Mutations at the interface of a minibinder and a transcription elongation factor

The site on this Bacteroidota transcription elongation factor posed a problem of mixed chemistry: nonpolar side chains lay among acidic and basic ones, across helices, strands and loops. A binder had to cover the greasy patches without stranding the charges. All structures and binding outcomes here came from computation, and none was measured.

Target sequence: MKREEILSRILEEQYKVISNLQNSVNLYKKESDKDEDDTSDPDDYARQTEAKDMQLRFEKMLNKEKADLNFVLGEKDKNYAVAEHGALVETENNYFFLGVALPAFKYNDKDVYCISPEAPIYAKIRGKKQGDSLQMGDRTLEIIGIS

Starting binder, 78 residues: GEKELEKIRQFLKDVGASESQTDEIIELTRMALKRGDLATEEPIVNMVYAIVVANDVVLNIDDQKELESLLKEAVRSQ

A model of the two together, with the target as the first chain:
Amino acid sequence: MKREEILSRILEEQYKVISNLQNSVNLYKKESDKDEDDTSDPDDYARQTEAKDMQLRFEKMLNKEKADLNFVLGEKDKNYAVAEHGALVETENNYFFLGVALPAFKYNDKDVYCISPEAPIYAKIRGKKQGDSLQMGDRTLEIIGIS
Amino acid sequence: GEKELEKIRQFLKDVGASESQTDEIIELTRMALKRGDLATEEPIVNMVYAIVVANDVVLNIDDQKELESLLKEAVRSQ
């Protein structure tokens, strides 16, 4: 239902992020691996070293995003009554999906926020139930559903 | 340029990124912009978007639009 449709949309956005990260890895890998006559130019070594560093940084990000994708795939058949890792929390104005970070997107005129465990707001939402209040800045939101 | 990066730095602070999150995002963005010869405008914007996500910065939809605008300005200023 709502959970299934939102998680399907989350997977679509995750595949886009993974594709973008894979392209970045491939770009810097090609730059770091450039075949050339030489190795006698110090500026070429510095450029190749910098490209390798960027490749490795994007590979780390890519691996994390793939792990997040695998997490979401495993959550498709689950349902929650408490705001915990994997839960979808609904308020009047938006949804919060707990477990992975993504850019916000629209679902049926409500914003969907994907919240990683490392985000400060995660701790504010975790443990809440339907009917509970969620304090966000000086605004109070009511949780109208969890799934 | 560095002027555009300072606008992005201030944006990140305004949306609640920690100093360490902001520093990491700016460092990687600077490196991506420096290598603009490797990618065109849209791939660089997408790359920085992925960096922001990987550093767990939460953006609402209006913030995303502002970040995209700042990144396009930064790419065009190269």
């Amino acid at each position: 239902m709502k959970r299934e449709e939102i998680l399907s949309r989350i997977l679509e956005e995750q595949y886009k992020v993974i594709s973008n990260l894979q392209n970045s890895v491939n770009l810097y890998k090609k730059e770091s691996d450039k075949d050339e006559d030489d190795t006698s130019d110090p500026d070429d070594y510095a450029r190749q070293t910098e490209a390798k560093d960027m490749q490795l940084r994007f590979e780390k990000m890519l691996n994390k995003e793939k792990a997040d994708l695998n997490f979401v795939l495993g959550e498709k058949d689950k349902n929650y009554a408490v705001a915990e890792h994997g839960a979808l929390v609904e308020t009047e104005n938006n949804y919060f999906f707990l477990g992975v970070a993504l850019p916000a997107f629209k679902y049926n005129d409500k914003d969907v926020y994907c919240i990683s465990p490392e985000a400060p707001i995660y701790a504010k939402i975790r443990g809440k139930k339907q009917g509970d209040s969620l304090q966000m800045g000086d605004r109070t939101l009511e949780i109208i559903g969890i799934s | 340029g560095e002027k555009e990066l300072e606008k992005i730095r201030q944006f990140l602070k305004d949306v609640g990124a920690s100093e360490s999150q902001t520093d990491e995002i700016i460092e990687l963005t600077r490196m991506a912009l420096k290598r603009g010869d490797l990618a065109t405008e849209e791939p660089i914007v997408n790359m920085v978007y992925a960096i922001v996500v990987a550093n767990d910065v939460v953006l609402n939809i209006d913030d995303q639009k502002e970040l995209e605008s700042l990144l396009k300005e930064a790419v065009r200023s190269q």

Every mutation was in the binder, and each variant was compared with the baseline, the best design up to that point.

1. Introduced into the starting design, lysine in place of Val53 and leucine in place of Ile61 produced a loss in predicted binding. Lys53 formed salt bridges with target Glu65 and Asp68 but gave up valine's contact with Leu102 and Pro103, while Leu61 lost target Phe105. The new ion pairs apparently did not repay the lost packing.

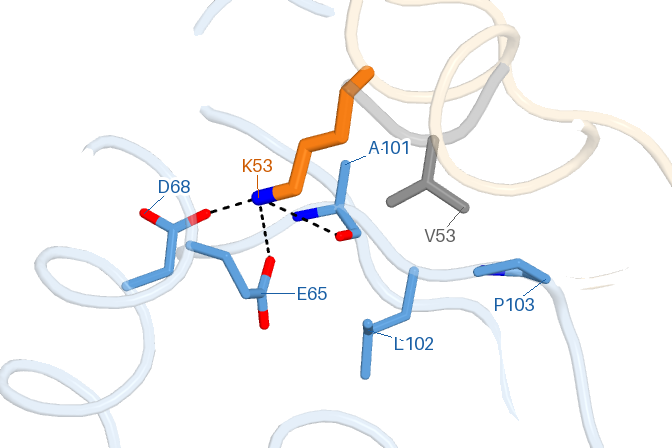
Lysine (orange) in place of Val53 (gray), with target Glu65, Asp68, Leu102 and Pro103 in blue. These views use one predicted model apiece and draw its polar contacts as dashes; a bond that most other predictions lack is treated as absent in the text.

2. Threonine in place of Met47, with valine in place of Ala50, was a predicted setback. Methionine had spanned target Ser24, Tyr28 and Phe58, whereas the shorter threonine reached only Phe58. Val50 added target Val17, seemingly too little to compensate.

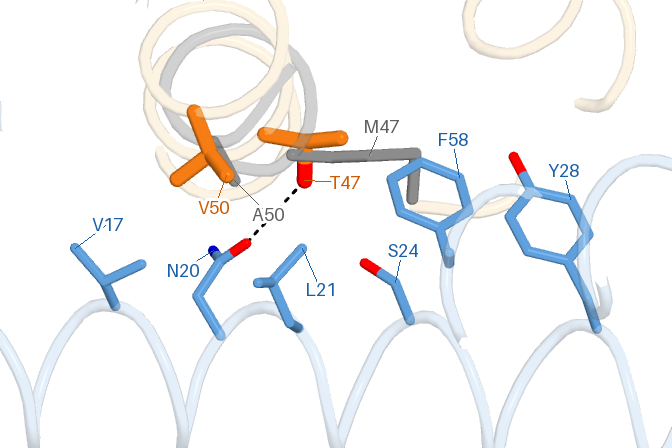
Threonine and valine in place of Met47 and Ala50, near target Val17, Tyr28 and Phe58.

3. The variant carrying methionine in place of Leu38 and tyrosine in place of Asn46 fell far below the baseline in computed binding. Met38 let go of target Leu27, Tyr28 and Glu31, and the bulky Tyr46 only grazed target Asn20, where asparagine had rested. Binder Met47 also lost contacts along that target helix.

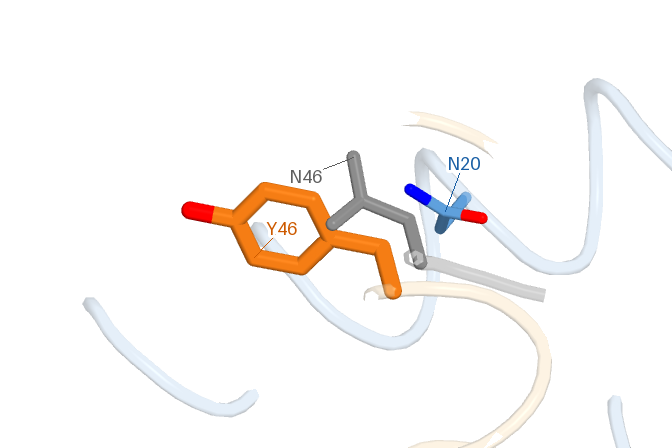
Tyrosine in place of Asn46, beside target Asn20.

4. When valine in place of Leu38 and arginine in place of Ile61 were modeled, the complex was about as stable as before. Arg61 exchanged packing against target Ala104, Phe105 and Lys106 for a salt bridge to Asp111, though close to Lys106's positive charge. Val38 disengaged just as methionine had, which suggested that Tyr46 was the larger problem in variant 3.

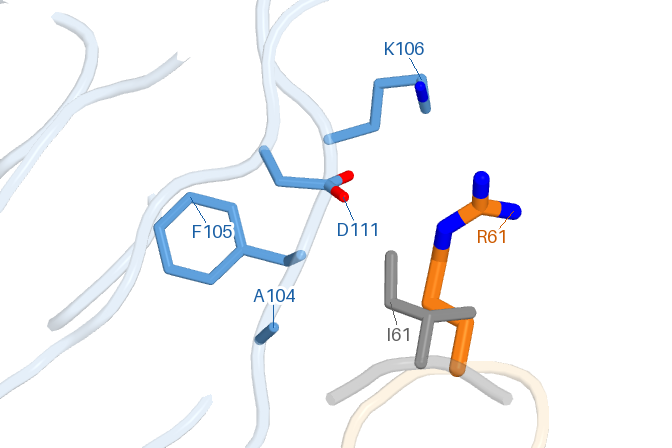
Arginine in place of Ile61, with target Ala104, Phe105, Lys106 and Asp111.

5. Methionine in place of Arg35 and proline in place of Ile61 were together neutral for predicted affinity. Met35 still lay against target Tyr28 and Glu31, shedding both a salt bridge to Glu31 and a repulsion from target Arg47, changes that may have cancelled. Pro61 kept target Ala104 and traded Phe105 and Lys106 for Asp111.

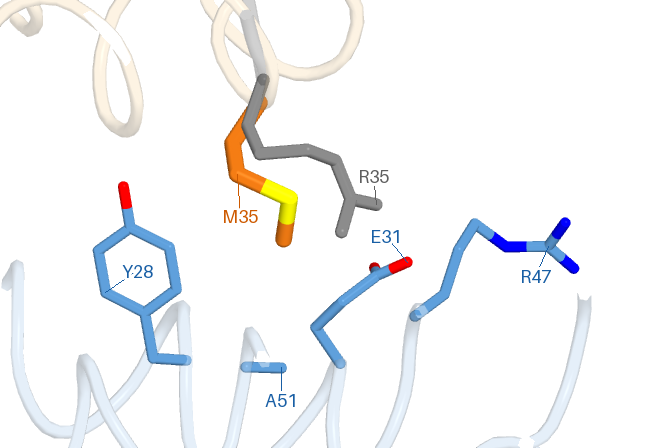
Methionine in place of Arg35, with target Tyr28, Glu31 and Arg47.

6. Glutamate in place of Ile51 and proline in place of Leu59 produced a large loss in predicted binding. The binder could no longer be placed reliably on the target. Ile51 had rested on target Phe58 and Met61, probably a costly place for a carboxylate, and proline may have distorted the binder's loop.

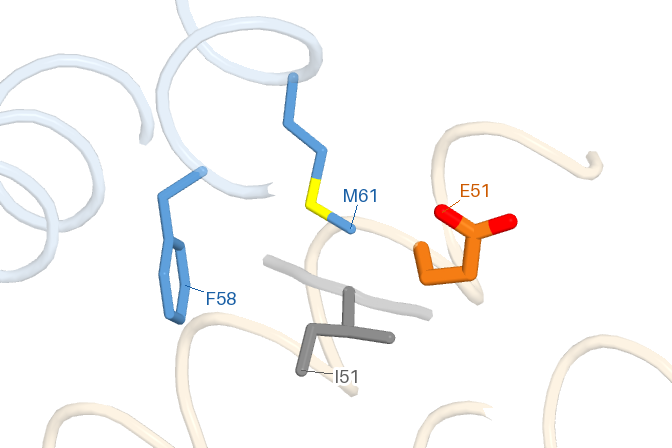
Glutamate in place of Ile51, with target Phe58 and Met61.

7. Leucine in place of Asp56, with tyrosine in place of Val58, set computed binding back. Leucine could not reproduce aspartate's hydrogen bond to target Ser116 and found no lasting partner, while position 58 moved from target Ile115 to Ile121. Removing an acid from beside target Glu118 was evidently not enough.

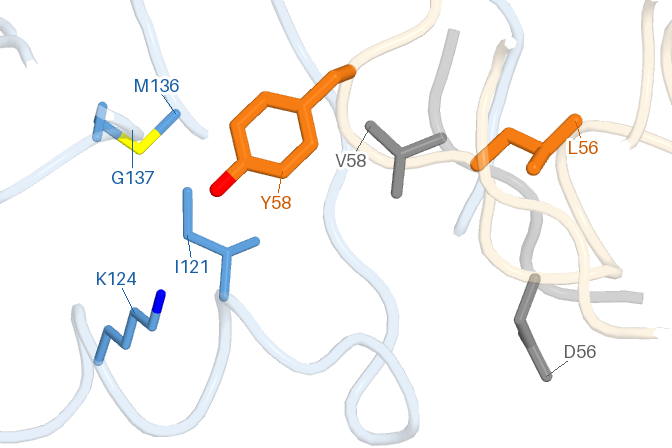
Leucine and tyrosine in place of Asp56 and Val58, the old binder overlaid on the new pose, near target Ile121 and Met136.

8. With methionine in place of Glu27 and phenylalanine in place of Arg35, the binder was predicted to outperform the baseline. Phe35 kept target Tyr28 and Glu31 and added packing against Arg47, Glu50 and Ala51. Met27 replaced a salt bridge to target Arg57 with nonpolar contact. Charged side chains have hydrocarbon stems, which both mutations plausibly exploited. Both were carried forward.

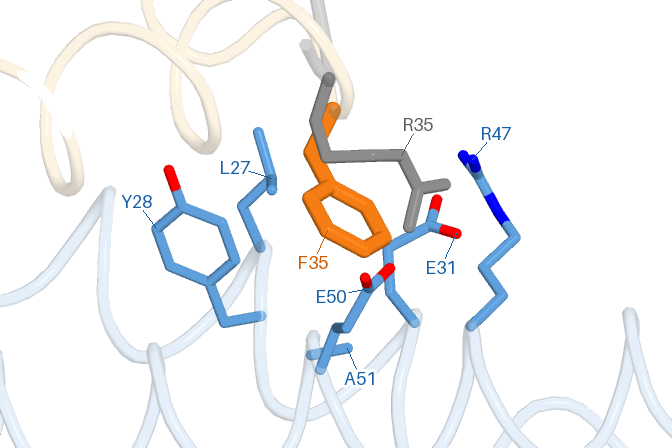
Phenylalanine in place of Arg35, among target Tyr28, Glu31, Arg47, Glu50 and Ala51.

9. When glutamine in place of Tyr49 and serine in place of Leu59 were modeled, the complex was strongly destabilized. The binder shifted: position 49 left target Pro103 for Leu21, Met61 and a hydrogen bond to Glu65, and Ser59 made a backbone hydrogen bond to target Lys124. Established contacts suffered, including the salt bridge from binder Glu24 to target Arg57.

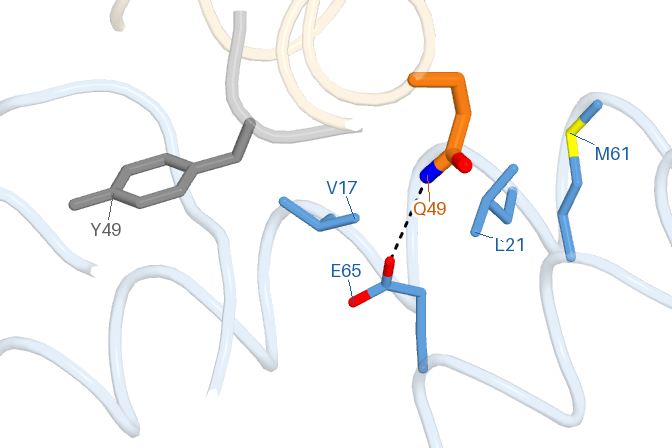
Glutamine in place of Tyr49, the old binder overlaid on the new pose, with target Leu21, Met61 and Glu65.

10. Tyrosine in place of both Glu42 and Leu59 reduced predicted affinity. Position 42, previously free, hydrogen-bonded to target Glu13 and met Lys16, Val17 and Pro103, while Tyr59 only brushed target Tyr113. The binder moved, pulling its Met47 off target Phe58 and its Val53 off target Leu102 and Pro103, which probably outweighed the gains.

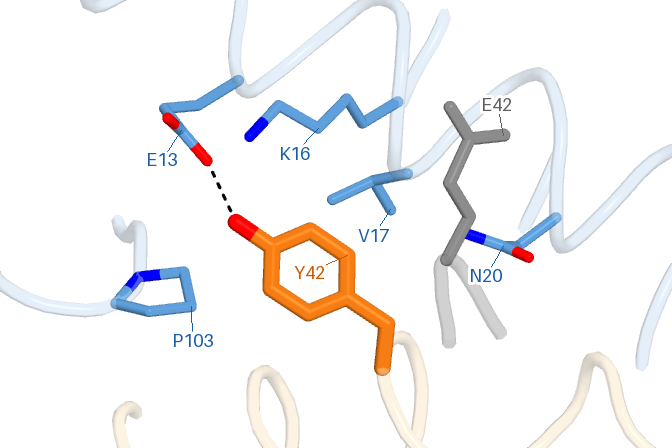
Tyrosine in place of Glu42, the old binder overlaid on the new pose, with target Glu13, Lys16, Val17 and Pro103.

11. Introduced into the baseline, leucine in place of Ala32 and tyrosine in place of Leu59 weakened computed binding. Both positions had been marginal, and now Leu32 engaged target Met54 and Phe58, and Tyr59 target Tyr113, Ile115, Ile121 and Met136. But the binder was displaced, its Val53 again leaving target Leu102 and Pro103. The added bulk seemed to cost more in overall fit than it earned locally.

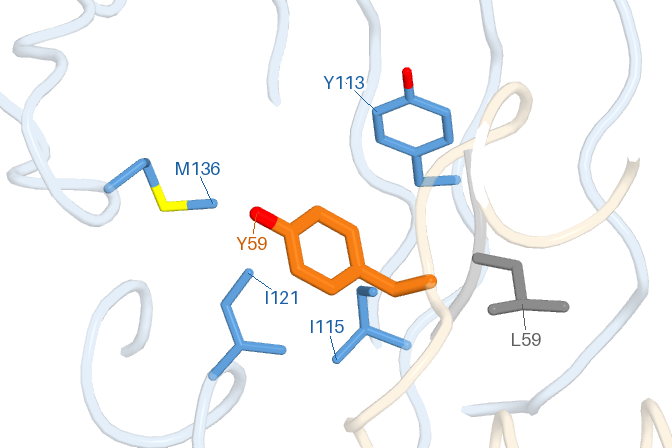
Tyrosine in place of Leu59, with target Tyr113, Ile115, Ile121 and Met136.

12. Tyrosine in place of Phe35, with serine in place of Ala54, was a neutral change in the predictions. Tyr35 retained most of the ring's contacts, losing target Ala51 and gaining a hydrogen bond to Glu50. Ser54 sat against target Met61 as alanine had, so the hydroxyls appeared to be tolerated without adding anything.

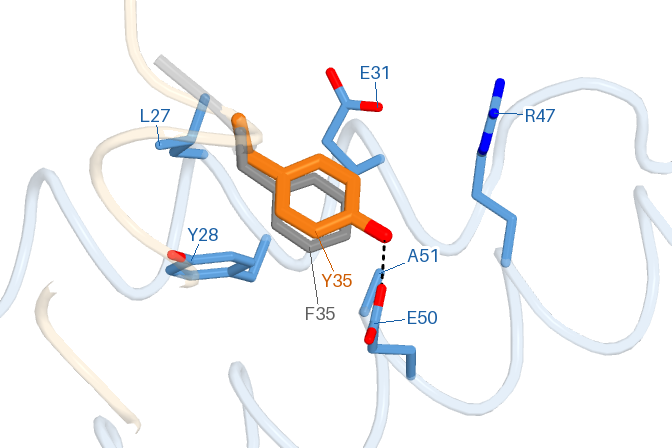
Tyrosine in place of Phe35, with target Tyr28, Glu31, Arg47 and Glu50.

13. The variant carrying tyrosine in place of Asn55 and serine in place of Asn60 surpassed the baseline in predicted binding. Asn55 had lacked a stable partner, but tyrosine reached target Met61, and binder Ile51 regained that residue too. Ser60 largely withdrew from target Tyr113. Aromatic rings pair well with methionine, making Tyr55 the likelier contributor, although it was not tested alone. Both mutations were kept.

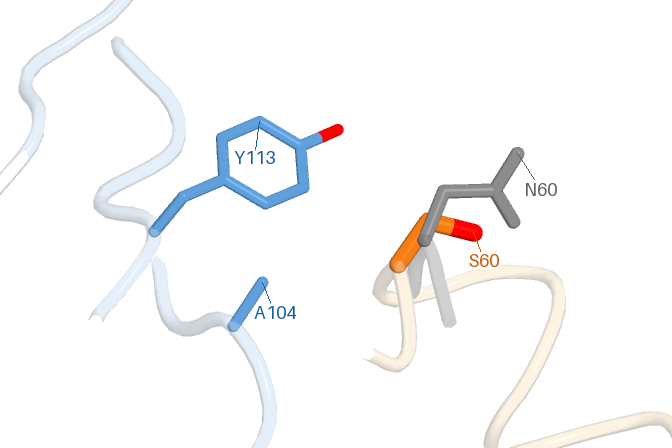
Serine in place of Asn60, near target Ala104 and Tyr113.

14. When glutamine in place of Pro43 and alanine in place of Tyr49 were modeled, the complex was stabilized. Ala49 still touched target Pro103, and Gln43 only skimmed target Leu27, so direct contacts explained little. The benefit may have been indirect, since binder Asp37 left a salt bridge with target Arg47 for hydrogen bonds to Ser24 and Tyr28. This became the baseline.

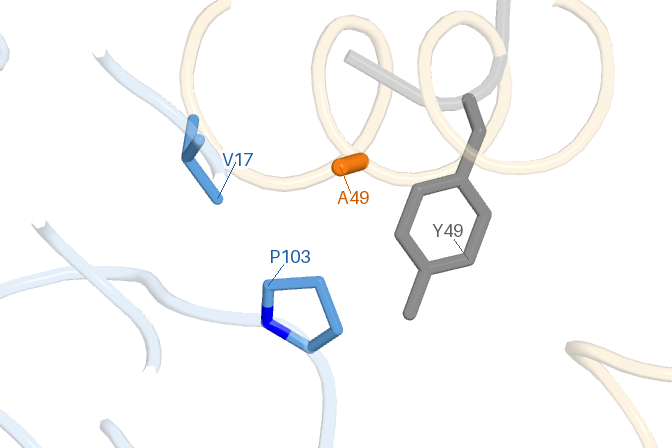
Alanine in place of Tyr49, with target Val17 and Pro103.

15. Valine in place of Asp56 and isoleucine in place of Gln64 sharply reduced predicted affinity. Both kept some packing, but Asp56's hydrogen bond to target Ser116 and Gln64's to the backbone of target Ala104 were gone. The Ser116 bond had also lapsed in the neutral variants 4 and 5, so its loss alone seemed an insufficient explanation.

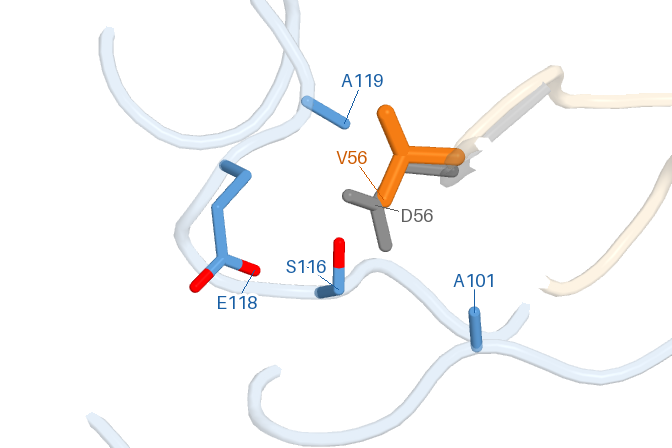
Valine in place of Asp56, with target Ser116, Glu118 and Ala119.

16. Phenylalanine in place of Asp37 and serine in place of Asn46 produced no net change in computed binding. Phe37 surrendered hydrogen bonds to target Ser24 and Tyr28 but covered Leu27, Tyr28 and Glu31, perhaps an even trade. The small, polar Ser46 preserved hydrogen bonding to target Asn20.

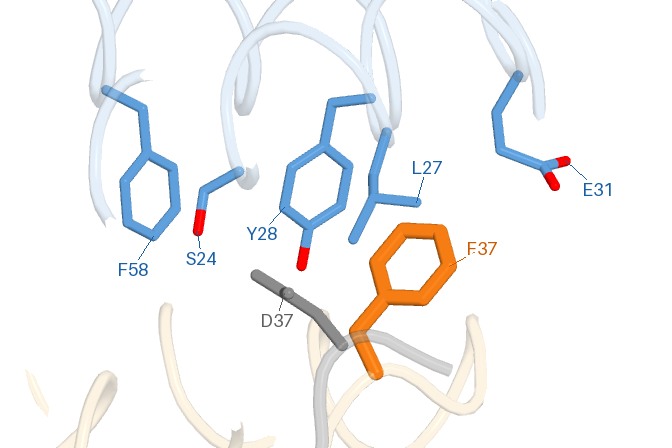
Phenylalanine in place of Asp37, with target Ser24, Leu27, Tyr28 and Glu31.

17. Methionine in place of Ala32, with phenylalanine in place of Leu59, was a setback for predicted binding. Both positions remained at the fringe of the interface, and their own contacts did not explain the result. Elsewhere, binder Phe35 lost target Glu31 and binder Asp37 lost its bond to target Ser24.

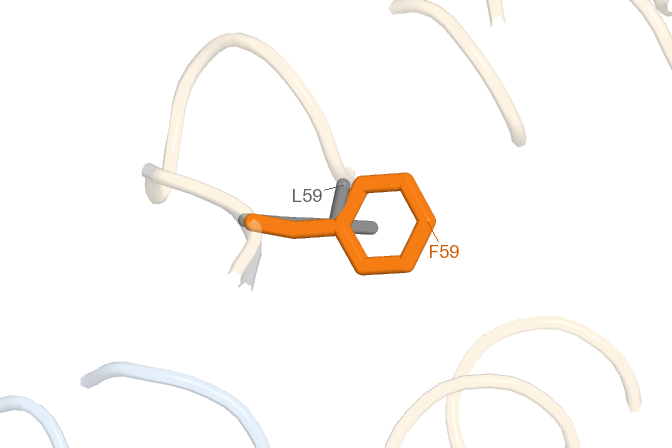
Phenylalanine in place of Leu59, with no target residue near enough to draw.

18. With tryptophan in place of Asp37 and lysine in place of Asp56, the binder was predicted to underperform the baseline. Trp37 abandoned aspartate's hydrogen bonds and spread over target Tyr28, Glu31, Glu50, Ala51 and Met54, possibly competing with binder Phe35, which lost Tyr28. Lys56 lost the bond to target Ser116 and brought a positive charge near target Lys64.

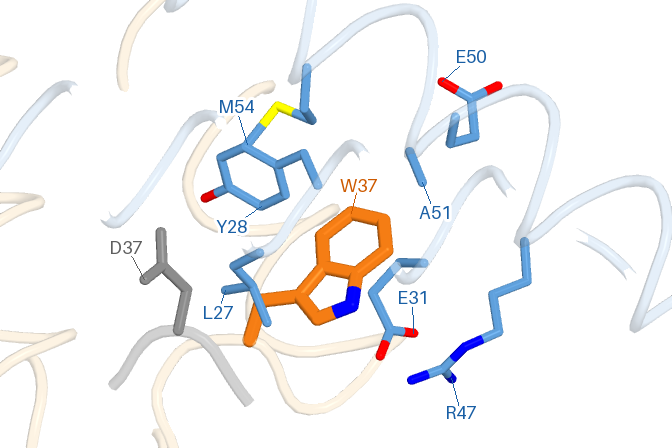
Tryptophan in place of Asp37, with target Tyr28, Glu31, Glu50, Ala51 and Met54.

19. When asparagine in place of Asp37 and leucine in place of Ala50 were modeled, stability was essentially unaffected. Asn37 kept the hydrogen bond to target Ser24 but not the one to Tyr28. Leu50 reached target Phe58 and Met61, which alanine had scarcely touched, while binder Val53 lost a backbone bond to target Lys64. These changes presumably balanced.

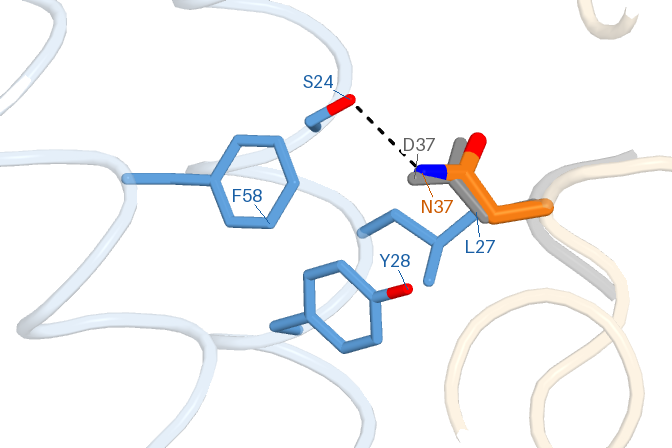
Asparagine in place of Asp37, with target Ser24, Leu27 and Tyr28.

The best design was variant 14, which carried Met27, Phe35, Gln43, Ala49, Tyr55 and Ser60 and was predicted to bind far better than the starting design.

Final sequence: GEKELEKIRQFLKDVGASESQTDEIIMLTRMALKFGDLATEEQIVNMVAAIVVAYDVVLSIDDQKELESLLKEAVRSQ

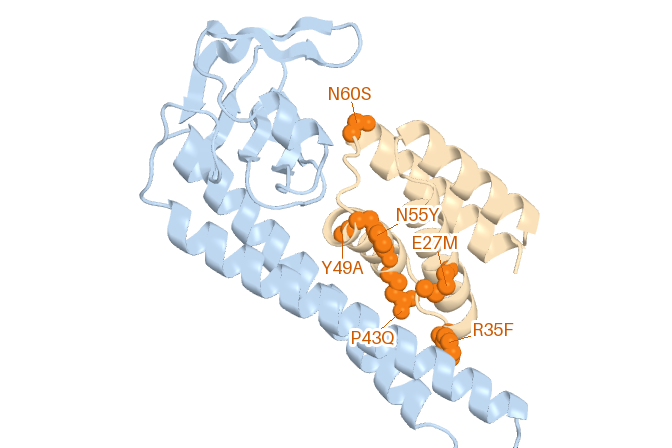
The final complex, with the target pale blue, the binder pale orange and side chains that differ from the start as orange spheres.

Along the target's helices, the predictions favored nonpolar cover: an aromatic ring at binder position 35 among target Tyr28, Glu31 and Arg47, methionine at 27 against target Arg57, and binder Leu28, Met31 and Ala54 over target Met54 and Met61. Tyrosine at 55 and alanine at 49 each belonged to a favorable pair. Along the target's strands and loops, the preferred design kept binder Val58 and Ile61 for packing, though 61 was tolerant, and Asp56 and Gln64 for hydrogen bonds. Small polar residues suited binder position 46, and 37 accepted aspartate, asparagine or phenylalanine.

The predictions disfavored charge at binder positions 51 and 53, threonine at 47, tyrosine at 46, tryptophan at 37, extra bulk at 32, and every tested replacement of Asp56, Leu59 or Gln64. Because mutations came in pairs, these assignments remained inferences. More generally, new contacts were a poor bargain when they shifted the binder off those it already had.